# Nanobody substitutions against a dinitrogenase cofactor biosynthesis protein

The target is a bacterial dinitrogenase iron-molybdenum cofactor biosynthesis domain-containing protein.

Target sequence: MRIAFTSTGKSWDSIIDSRFGRTEYIVIFDEETKTLELVDNSAVKNEAHGAGTATAQKMYEVKPDVLITGNGPGETAATALKNLNMKIYVDAHNLTLEQAYESYRNGALKEI

Starting nanobody binder, numbered sequentially along the chain: QVQLVESGGGLVQAGGSLRLSCAVSGRTVSKLNTGWFRQAPGKEREFVAGIQSFLGGIYVADSAKGRFTISRDNAKNSVYLQMDSLKPEDTALYYCAATRELFDPSGITPSDFDYWGQGTQVTVSS

This is the structural model for those sequences.
């Protein structure tokens, strides 16, 4: 499984970014290889409109199996993302990436 | 404050083996991305092998693949580099390094790492 996190930083100790569309980083954990990849999404801060759509497009490029985030995407972006055959877990507020991953594995995160 | 102390260097004949140790203090080693770099005389410091924080993903430079093995012992808060089939070109000052942040796996450089040991000398005689 390839697990994507919206993240405020570049490490397992980084905090989940609660805002899907404005997340600065997307971190991809590959459970088979146990490796992390970093996707720099910081360019969205320069978007006056469509940050959620731009971040959703990044998900189409990466194609993770799971997304873990805080608030989650807005209604339009969420609909577009469901076509990606990707499970979305929300409400990981104030968790580190490590804590969010453990909560996901324990079934403690809300799926939308 | 993270501190790294290397040990285990020395003189060894070609074809021999050494095991380097890196004792980590100031932070649990499983919370760090750790690795080994080396610097031969007249050359730049180069990546040898690394192990990721948390779940332990491993990266090994092409020059070390099949010969060097990195490992982590969480109980001893330490990282190890097992070096087998040593060659004279492996002669270098070996540094343990650590960081909390991810780095680009296609181009791992010394600037990706925040904490460094003093180095341990490995000399491989022909």
């Amino acid at each position: 499984m390839r697990i994507a996190f919206t993240s405020t930083g570049k490490s397992w100790d980084s905090i989940i970014d609660s805002r899907f569309g404005r997340t600065e980083y997307i971190v991809i954990f590959d459970e088979e290889t146990k490796t992390l990849e970093l996707v720099d999404n910081s360019a969205v801060k320069n978007e006056a409109h469509g940050a959620g759509t731009a971040t959703a497009q990044k998900m189409y490029e990466v194609k993770p199996d799971v997304l873990i985030t805080g608030n989650g995407p807005g209604e339009t972006a969420a609909t577009a993302l469901k076509n990606l055959n990707m499970k979305i877990y929300v409400d990981a507020h104030n968790l580190t990436l490590e804590q969010a991953y453990e909560s996901y594995r324990n079934g403690a995160l809300k799926e939308i | 404050q993270v501190q790294l102390v290397e040990s285990g260097g020395g003189l060894v004949q070609a074809g021999g083996s050494l095991r380097l140790s890196c004792a980590v203090s100031g932070r649990t080693v499983s919370k760090l991305n750790t690795g080994w770099f080396r610097q031969a005389p007249g050359k730049e410091r180069e990546f040898v092998a690394g192990i990721q924080s948390f779940l332990g993903g491993i990266y090994v430079a092409d020059s070390a693949k099949g010969r060097f093995t990195i490992s982590r012992d969480n109980a001893k808060n330490s990282v190890y580099l097992q070096m087998d089939s040593l060659k004279p070109e492996d002669t270098a000052l070996y540094y343990c390094a650590a960081t909390r942040e991810l780095f680009d796996p296609s181009g791992i450089t010394p600037s990706d790492f925040d904490y460094w040991g003093q180095g341990t000398q490995v000399t491989v005689s022909s």

All structures and binding outcomes here are computational predictions, and none has been measured.

## Trial 1: L102I

Binder L102 lies in CDR3, and its contacts are unknown because the starting design has no reliably modelled position on the target. With L102I, predicted affinity increases, and this becomes the working design.

I102 forms a backbone-to-backbone hydrogen bond with target K10 and rests against target K10, S11, V27 and L36. Isoleucine branches closer to the backbone than leucine does, which may favor an extended conformation suited to this partly hydrophobic site.

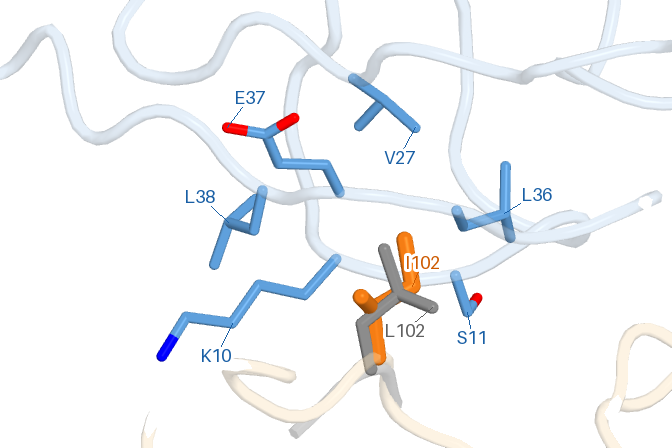
L102I near target K10, S11, V27 and L36, with the old side chain gray, the new one orange and target residues blue. Here and below, any dashes link polar atoms that lie close in one sampled model; a bond that most other predictions lack is treated as absent in the text.

## Trial 2: I102S

I102S puts a small polar residue in place of the isoleucine that meets target K10, S11, V27 and L36. The substitution is predicted to be very harmful, and I102 stays.

The binder no longer has a well-defined placement. Serine could still make the backbone hydrogen bond, so the likely problem is the loss of nonpolar bulk against target V27 and L36.

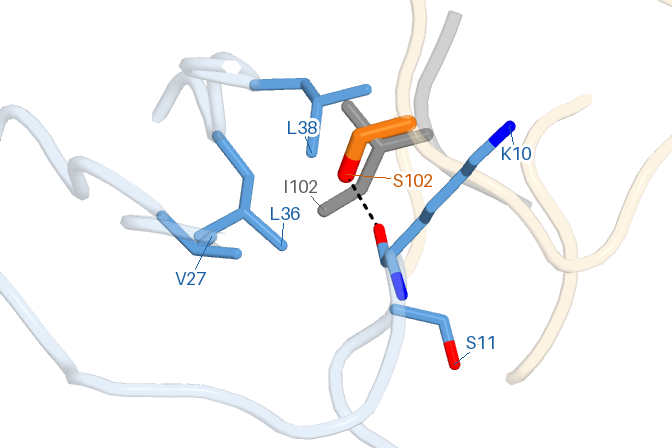
I102S with target K10, S11, V27, L36 and L38.

## Trial 3: I58V + Y59P

In CDR2, binder I58 grazes target T33 and T35, while binder Y59 lies against target T35 and hydrogen-bonds to the backbone of target L36. The double variant underperforms in silico and is set aside.

Its position on the target becomes uncertain. Proline restricts the backbone and lacks an amide hydrogen, so it may distort this segment, although its effect cannot be separated from that of I58V.

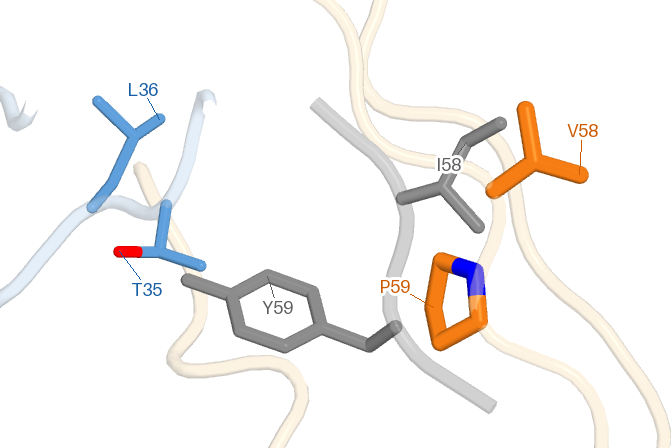
I58V + Y59P beside target T35 and L36.

## Trial 4: L55N

Binder L55, in CDR2, sits against the rings of target F29 and Y101. Predicted affinity decreases sharply with L55N, so leucine is retained.

No dependable binding mode remains. Asparagine is similar in size to leucine, but its amide needs hydrogen-bond partners that an aromatic patch probably supplies poorly.

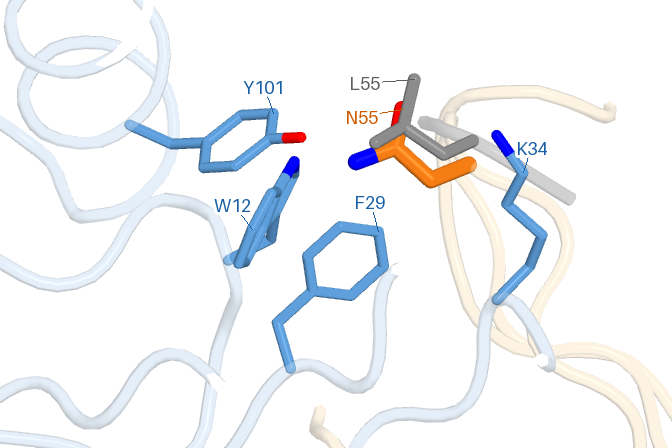
L55N among target W12, F29, K34 and Y101.

## Trial 5: F54K

F54K replaces the CDR2 phenylalanine that contacts target W12, E98, Y101 and E102. This variant underperforms badly in silico and is discarded.

The complex cannot be modelled with confidence. Although the target glutamates might seem to invite a positive charge, a flexible lysine apparently cannot replace a flat ring against target W12 and Y101.

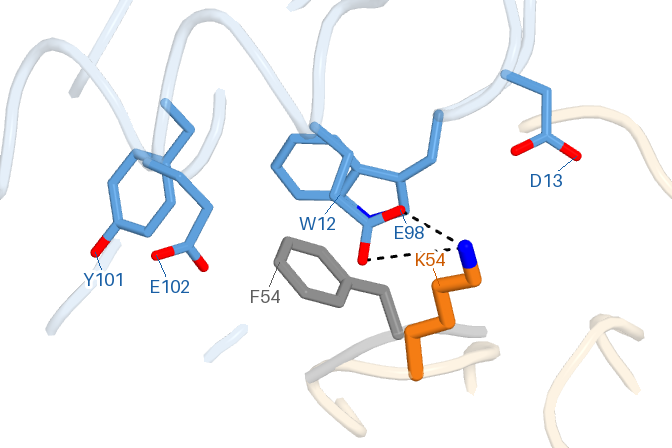
F54K with target W12, E98, Y101 and E102.

## Trial 6: R100K

Binder R100, in CDR3, only brushes target S11. Exchanging it for lysine is predicted to be harmless, but brings no gain, and the working design keeps arginine.

K100 makes the same glancing contact. Both residues are long and positively charged, and little seems to depend on the shape of their tips.

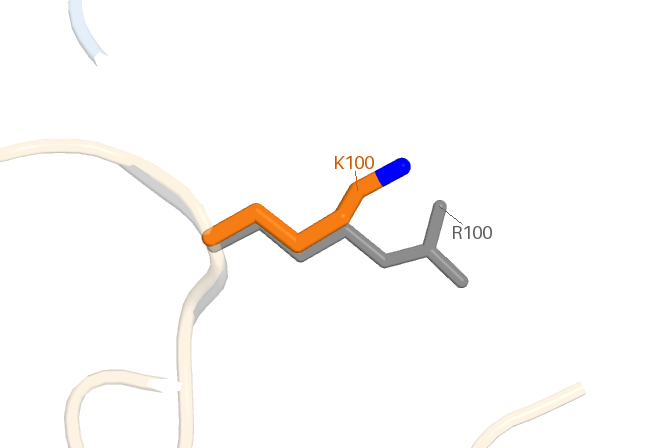
R100K, with no target residue near enough to be drawn.

## Trial 7: F54Y

F54Y adds a hydroxyl to the binder ring that meets target W12, E98, Y101 and E102. Predicted affinity is essentially unchanged, and F54 remains.

Y54 still contacts target W12, E98 and E102 and gains a hydrogen bond to E102, but loses the contact with target Y101. The preserved ring probably explains the tolerance, while the new bond offers no net benefit.

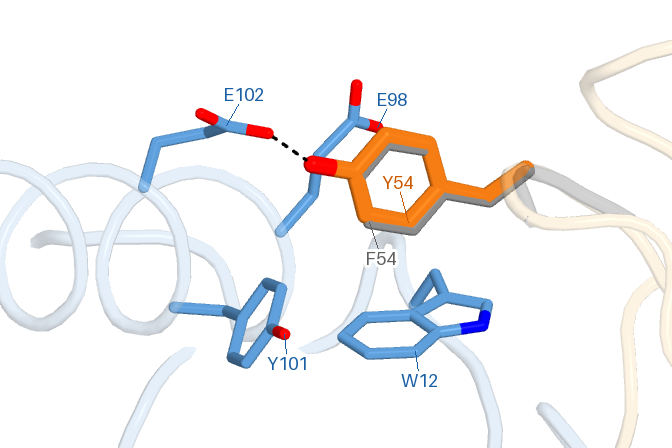
F54Y with target W12, E98, Y101 and E102.

## Trial 8: Q52L + G56Y

Binder Q52 hydrogen-bonds to the backbone of target L36, and binder G56, also in CDR2, has no persistent target contact. Together, the substitutions are predicted to be severely harmful, and neither is kept.

The variant has no reliable docking position. Leucine cannot make glutamine's side-chain hydrogen bond, and tyrosine may crowd a turn that depends on glycine's flexibility. Either change, or both, could be responsible.

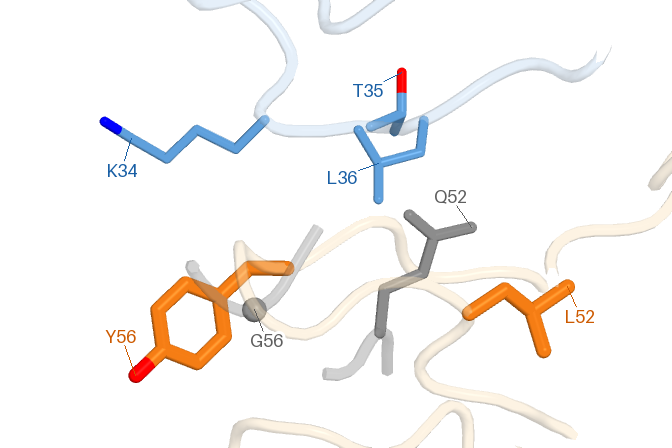
Q52L + G56Y near target K34, T35 and L36.

## Trial 9: G57N

The backbone of binder G57, in CDR2, hydrogen-bonds to the backbone of target K34. G57N causes a large decrease in predicted affinity, so glycine stays.

The binder's placement is again unresolved. Glycine permits close approach and unusual backbone angles, and adding a side chain may interfere with either where the loop meets the target strand.

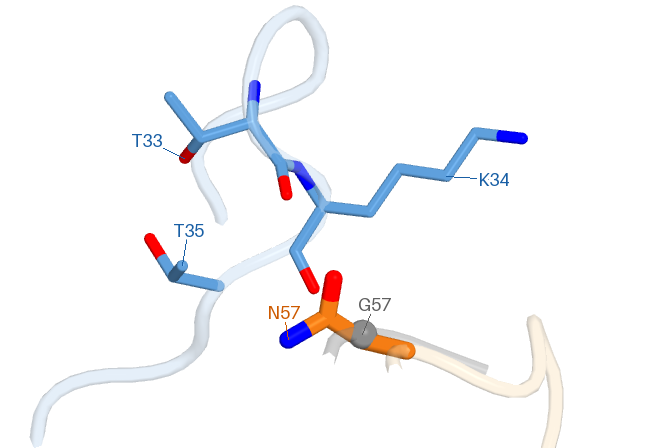
G57N alongside target T33, K34 and T35.

## Trial 10: F54L

F54L places an aliphatic side chain where the binder's phenylalanine touches target W12, E98, Y101 and E102. It falls far short of the working design in silico and is dropped.

No convincing complex emerges. Since tyrosine is tolerated here while lysine and leucine are not, the site appears to need an aromatic ring, and hydrophobicity alone seems insufficient.

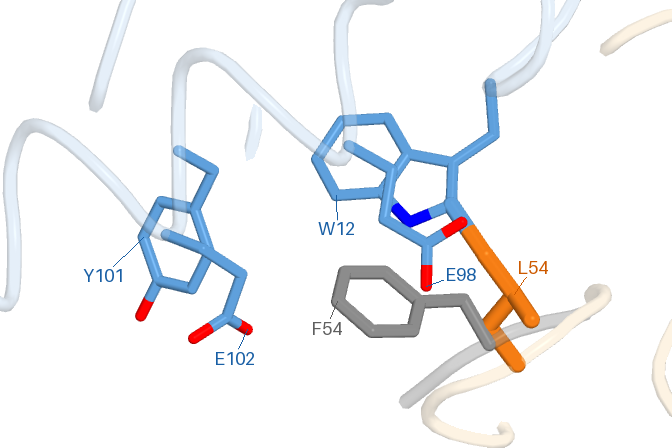
F54L with target W12, E98, Y101 and E102.

## Trial 11: P105S

Binder P105, in CDR3, makes marginal contact with target L36. P105S leaves predicted affinity about where it was and is not adopted.

S105 touches target L36 just as lightly, while binder Q52 loses its hydrogen bond to that residue's backbone. Neither this bond nor proline's rigidity appears essential.

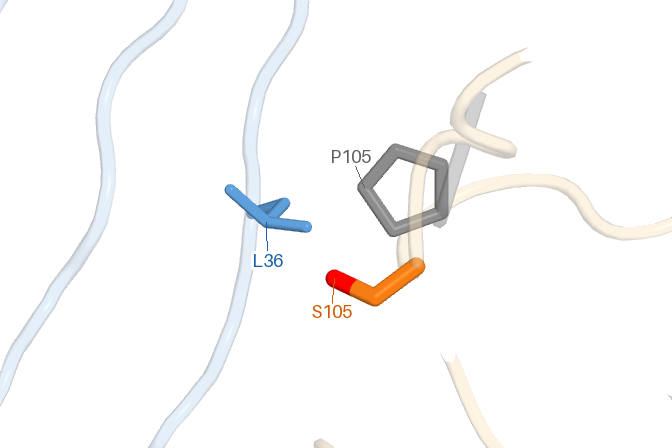
P105S next to target L36.

## Trial 12: P105K

P105K introduces a long, positive side chain at the same binder position, where proline skims target L36. The variant outperforms the working design in silico and replaces it.

K105 also only skims target L36, so the contacts do not explain the gain. Because serine was neutral, simply removing proline is unlikely to be enough. Attraction to nearby target E37 is possible, though no salt bridge is seen.

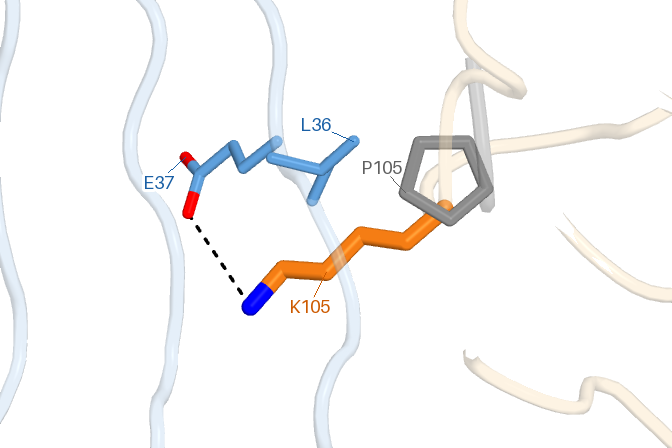
P105K near target L36 and E37.

## Trial 13: E101D + F103L

These substitutions flank binder I102 in CDR3, where binder E101 rests against target K10 and binder F103 lightly touches target L36. Predicted affinity increases substantially, and both enter the working design.

D101 and L103 keep the contacts of their predecessors, but the surrounding loop engages differently. Binder D104 now meets target E37 and L38, and binder K105 forms a backbone-to-backbone hydrogen bond with target L36, while binder I102 loses touch with target V27. The smaller side chains may let CDR3 settle along the target strand, although neither can be credited individually.

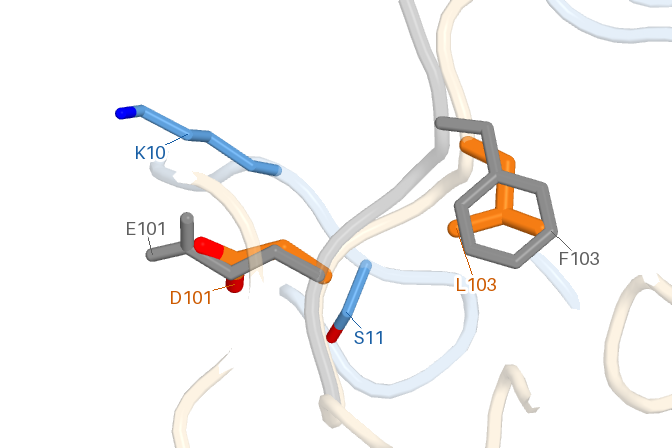
E101D + F103L near target K10 and S11.

## Trial 14: I58P

In the working design, binder I58 has only a faint contact with target T35. I58P is predicted to be neutral and is not carried forward.

P58 makes no lasting target contact. Binder L55 gains contact and a backbone hydrogen bond with target W12, and binder G57 recovers its bond to target K34. Meanwhile, salt bridges from binder R27 to target D13 and from binder K31 to target E98 disappear. These gains and losses may roughly cancel.

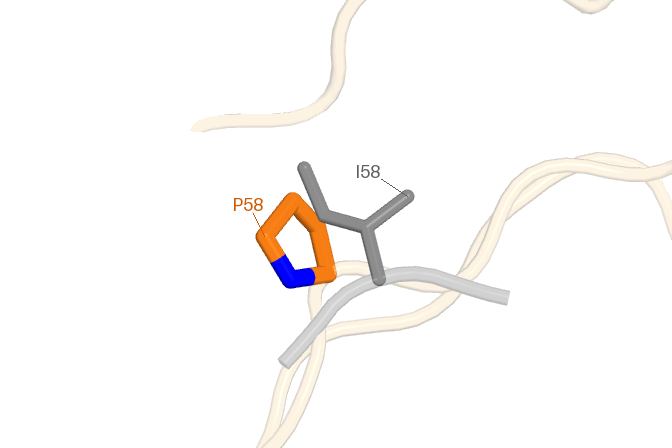
I58P, with no target residue close enough to be shown.

## Trial 15: Y59Q

Y59Q replaces the binder tyrosine that leans on target T35 and hydrogen-bonds to the backbone of target L36. The variant performs about equally in silico, and Y59 stays.

Q59 merely grazes target T35, and the hydrogen bond is gone. Tyrosine's contacts thus seem dispensable, which suggests that the setback in trial 3 had another cause, perhaps proline's effect on the backbone at position 59.

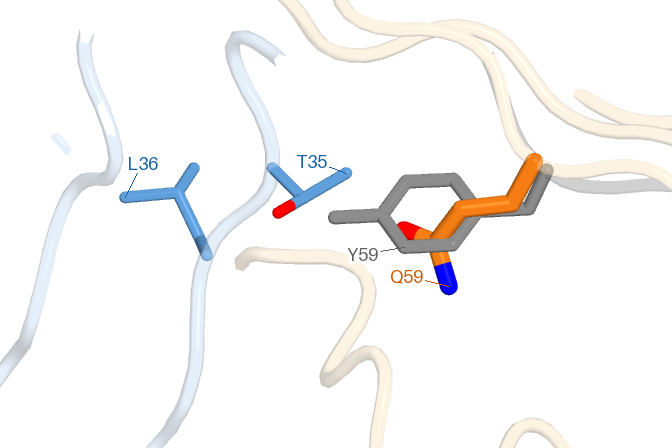
Y59Q beside target T35 and L36.

## Trial 16: K31N

Binder K31, in CDR1, forms a salt bridge with target E98. K31N is predicted to be harmless, without improving on the working design, which retains lysine.

N31 has no stable contact with the target. The salt bridge probably contributes little, as is common for exposed charges that water solvates well.

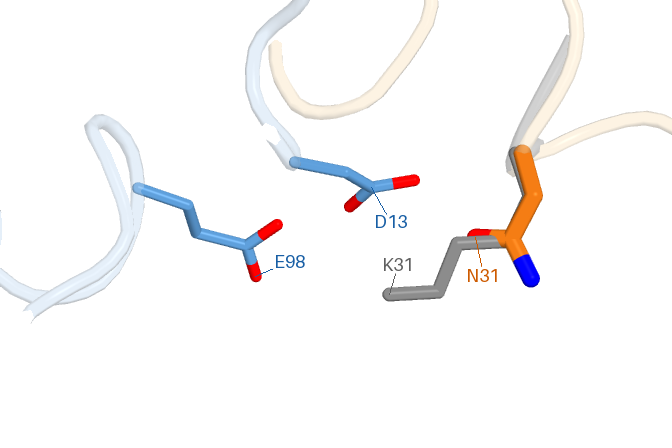
K31N near target D13 and E98.

## Trial 17: I102L + L103Y

Binder I102 hydrogen-bonds through its backbone to target K10 and contacts target K10, S11, L36 and L38, while binder L103 brushes target L36. The pair brings a steep decrease in predicted affinity and is rejected.

L102 preserves those interactions and adds target W12, Y103 grazes target L36 and L38, and binder D101 gains a salt bridge with target K10. However, binder Q52 loses contact with target L36, and binder D104 with target E37 and L38. The loop may be shifted away from the strand despite its new contacts. That would fit trials 1 and 13, but neither substitution is isolated here.

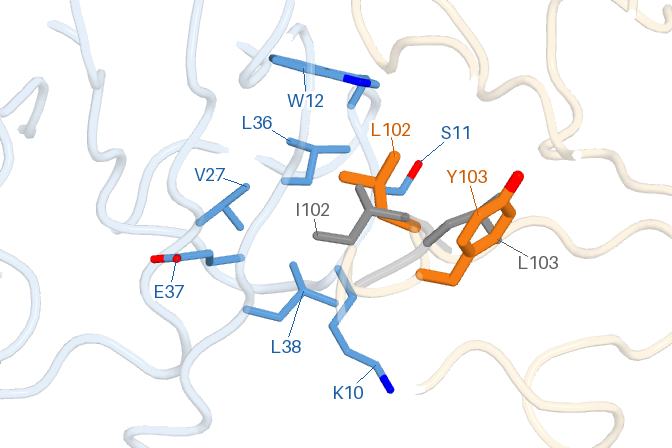
I102L + L103Y with target K10, S11, W12, L36 and L38.

## Trial 18: Q52E

Binder Q52 now lies against target L36, and Q52E gives it a negative charge with little change in shape. The substitution is predicted to be helpful and joins the working design.

E52 keeps the contact with target L36, and binder I102 regains target V27. Glutamate may complement nearby target K34, but no salt bridge appears, so the reason for the gain remains uncertain.

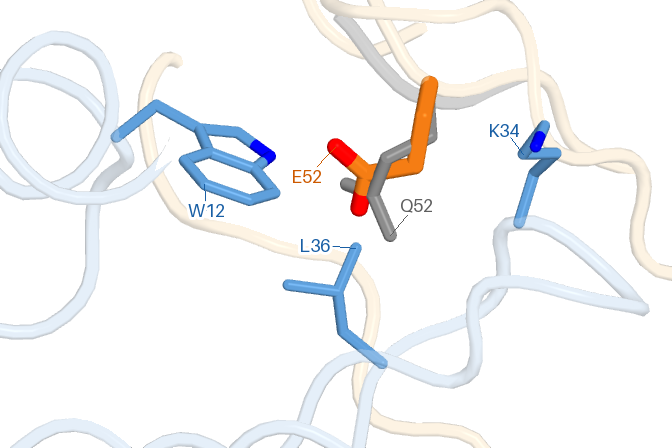
Q52E near target W12, K34 and L36.

## Trial 19: D104Q

Binder D104, in CDR3, contacts target E37 and L38 and hydrogen-bonds to the L38 backbone. Predicted affinity decreases with D104Q, so aspartate is kept.

Q104 still touches target L38 but loses both the hydrogen bond and target E37, and binder I102 separates from target V27. New interactions from binder K31, K105 and S106 to target D13, T35 and E37, respectively, do not compensate. Aspartate's short side chain probably places an acceptor at the right distance from the target backbone.

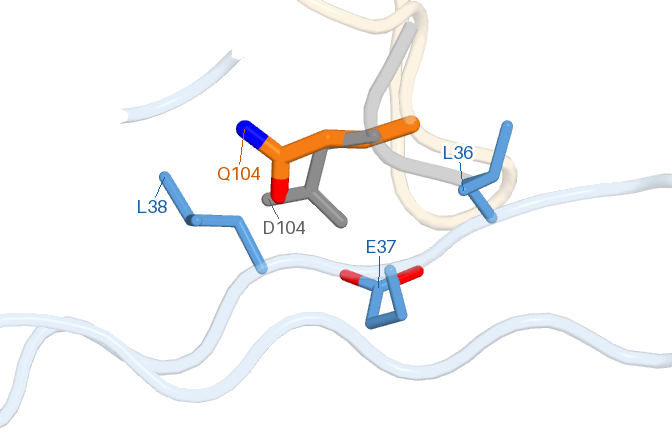
D104Q alongside target L36, E37 and L38.

## The final design and what the target favors

The best design overall comes from trial 18 and carries Q52E + E101D + L102I + F103L + P105K. It far outperforms the start in silico, and its interface is modelled with confidence.

Final sequence: QVQLVESGGGLVQAGGSLRLSCAVSGRTVSKLNTGWFRQAPGKEREFVAGIESFLGGIYVADSAKGRFTISRDNAKNSVYLQMDSLKPEDTALYYCAATRDILDKSGITPSDFDYWGQGTQVTVSS

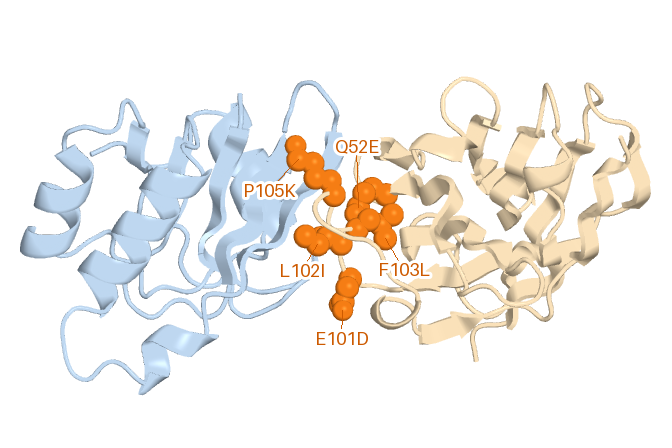
The whole final complex, with the target pale blue, the binder pale orange and side chains that differ from the start shown as orange spheres.

The predictions favor an interface carried by CDR2 and CDR3. In CDR2, binder position 54 needs an aromatic ring against target W12 and Y101, and position 55 suits a hydrophobic leucine against target F29 and Y101. Glutamate is preferred at binder position 52 and glycine at 57.

In CDR3, the predictions favor isoleucine at binder position 102, with its side chain against target V27, L36 and L38 and its backbone bonded to target K10. Aspartate at 104 and lysine at 105 hold the loop along the target strand from L36 to L38, and binder D101 and L103 are favored as a pair. Binder positions 31, 58, 59 and 100 each tolerate a change without predicted benefit.

The predictions argue against nonaromatic residues at binder position 54, small polar ones at 55 or 102, a side chain at 57 and glutamine at 104. The combinations I58V + Y59P, Q52L + G56Y and I102L + L103Y are also best avoided. Overall, they favor well-fitted nonpolar side chains and hydrogen bonds to the target backbone over additional salt bridges.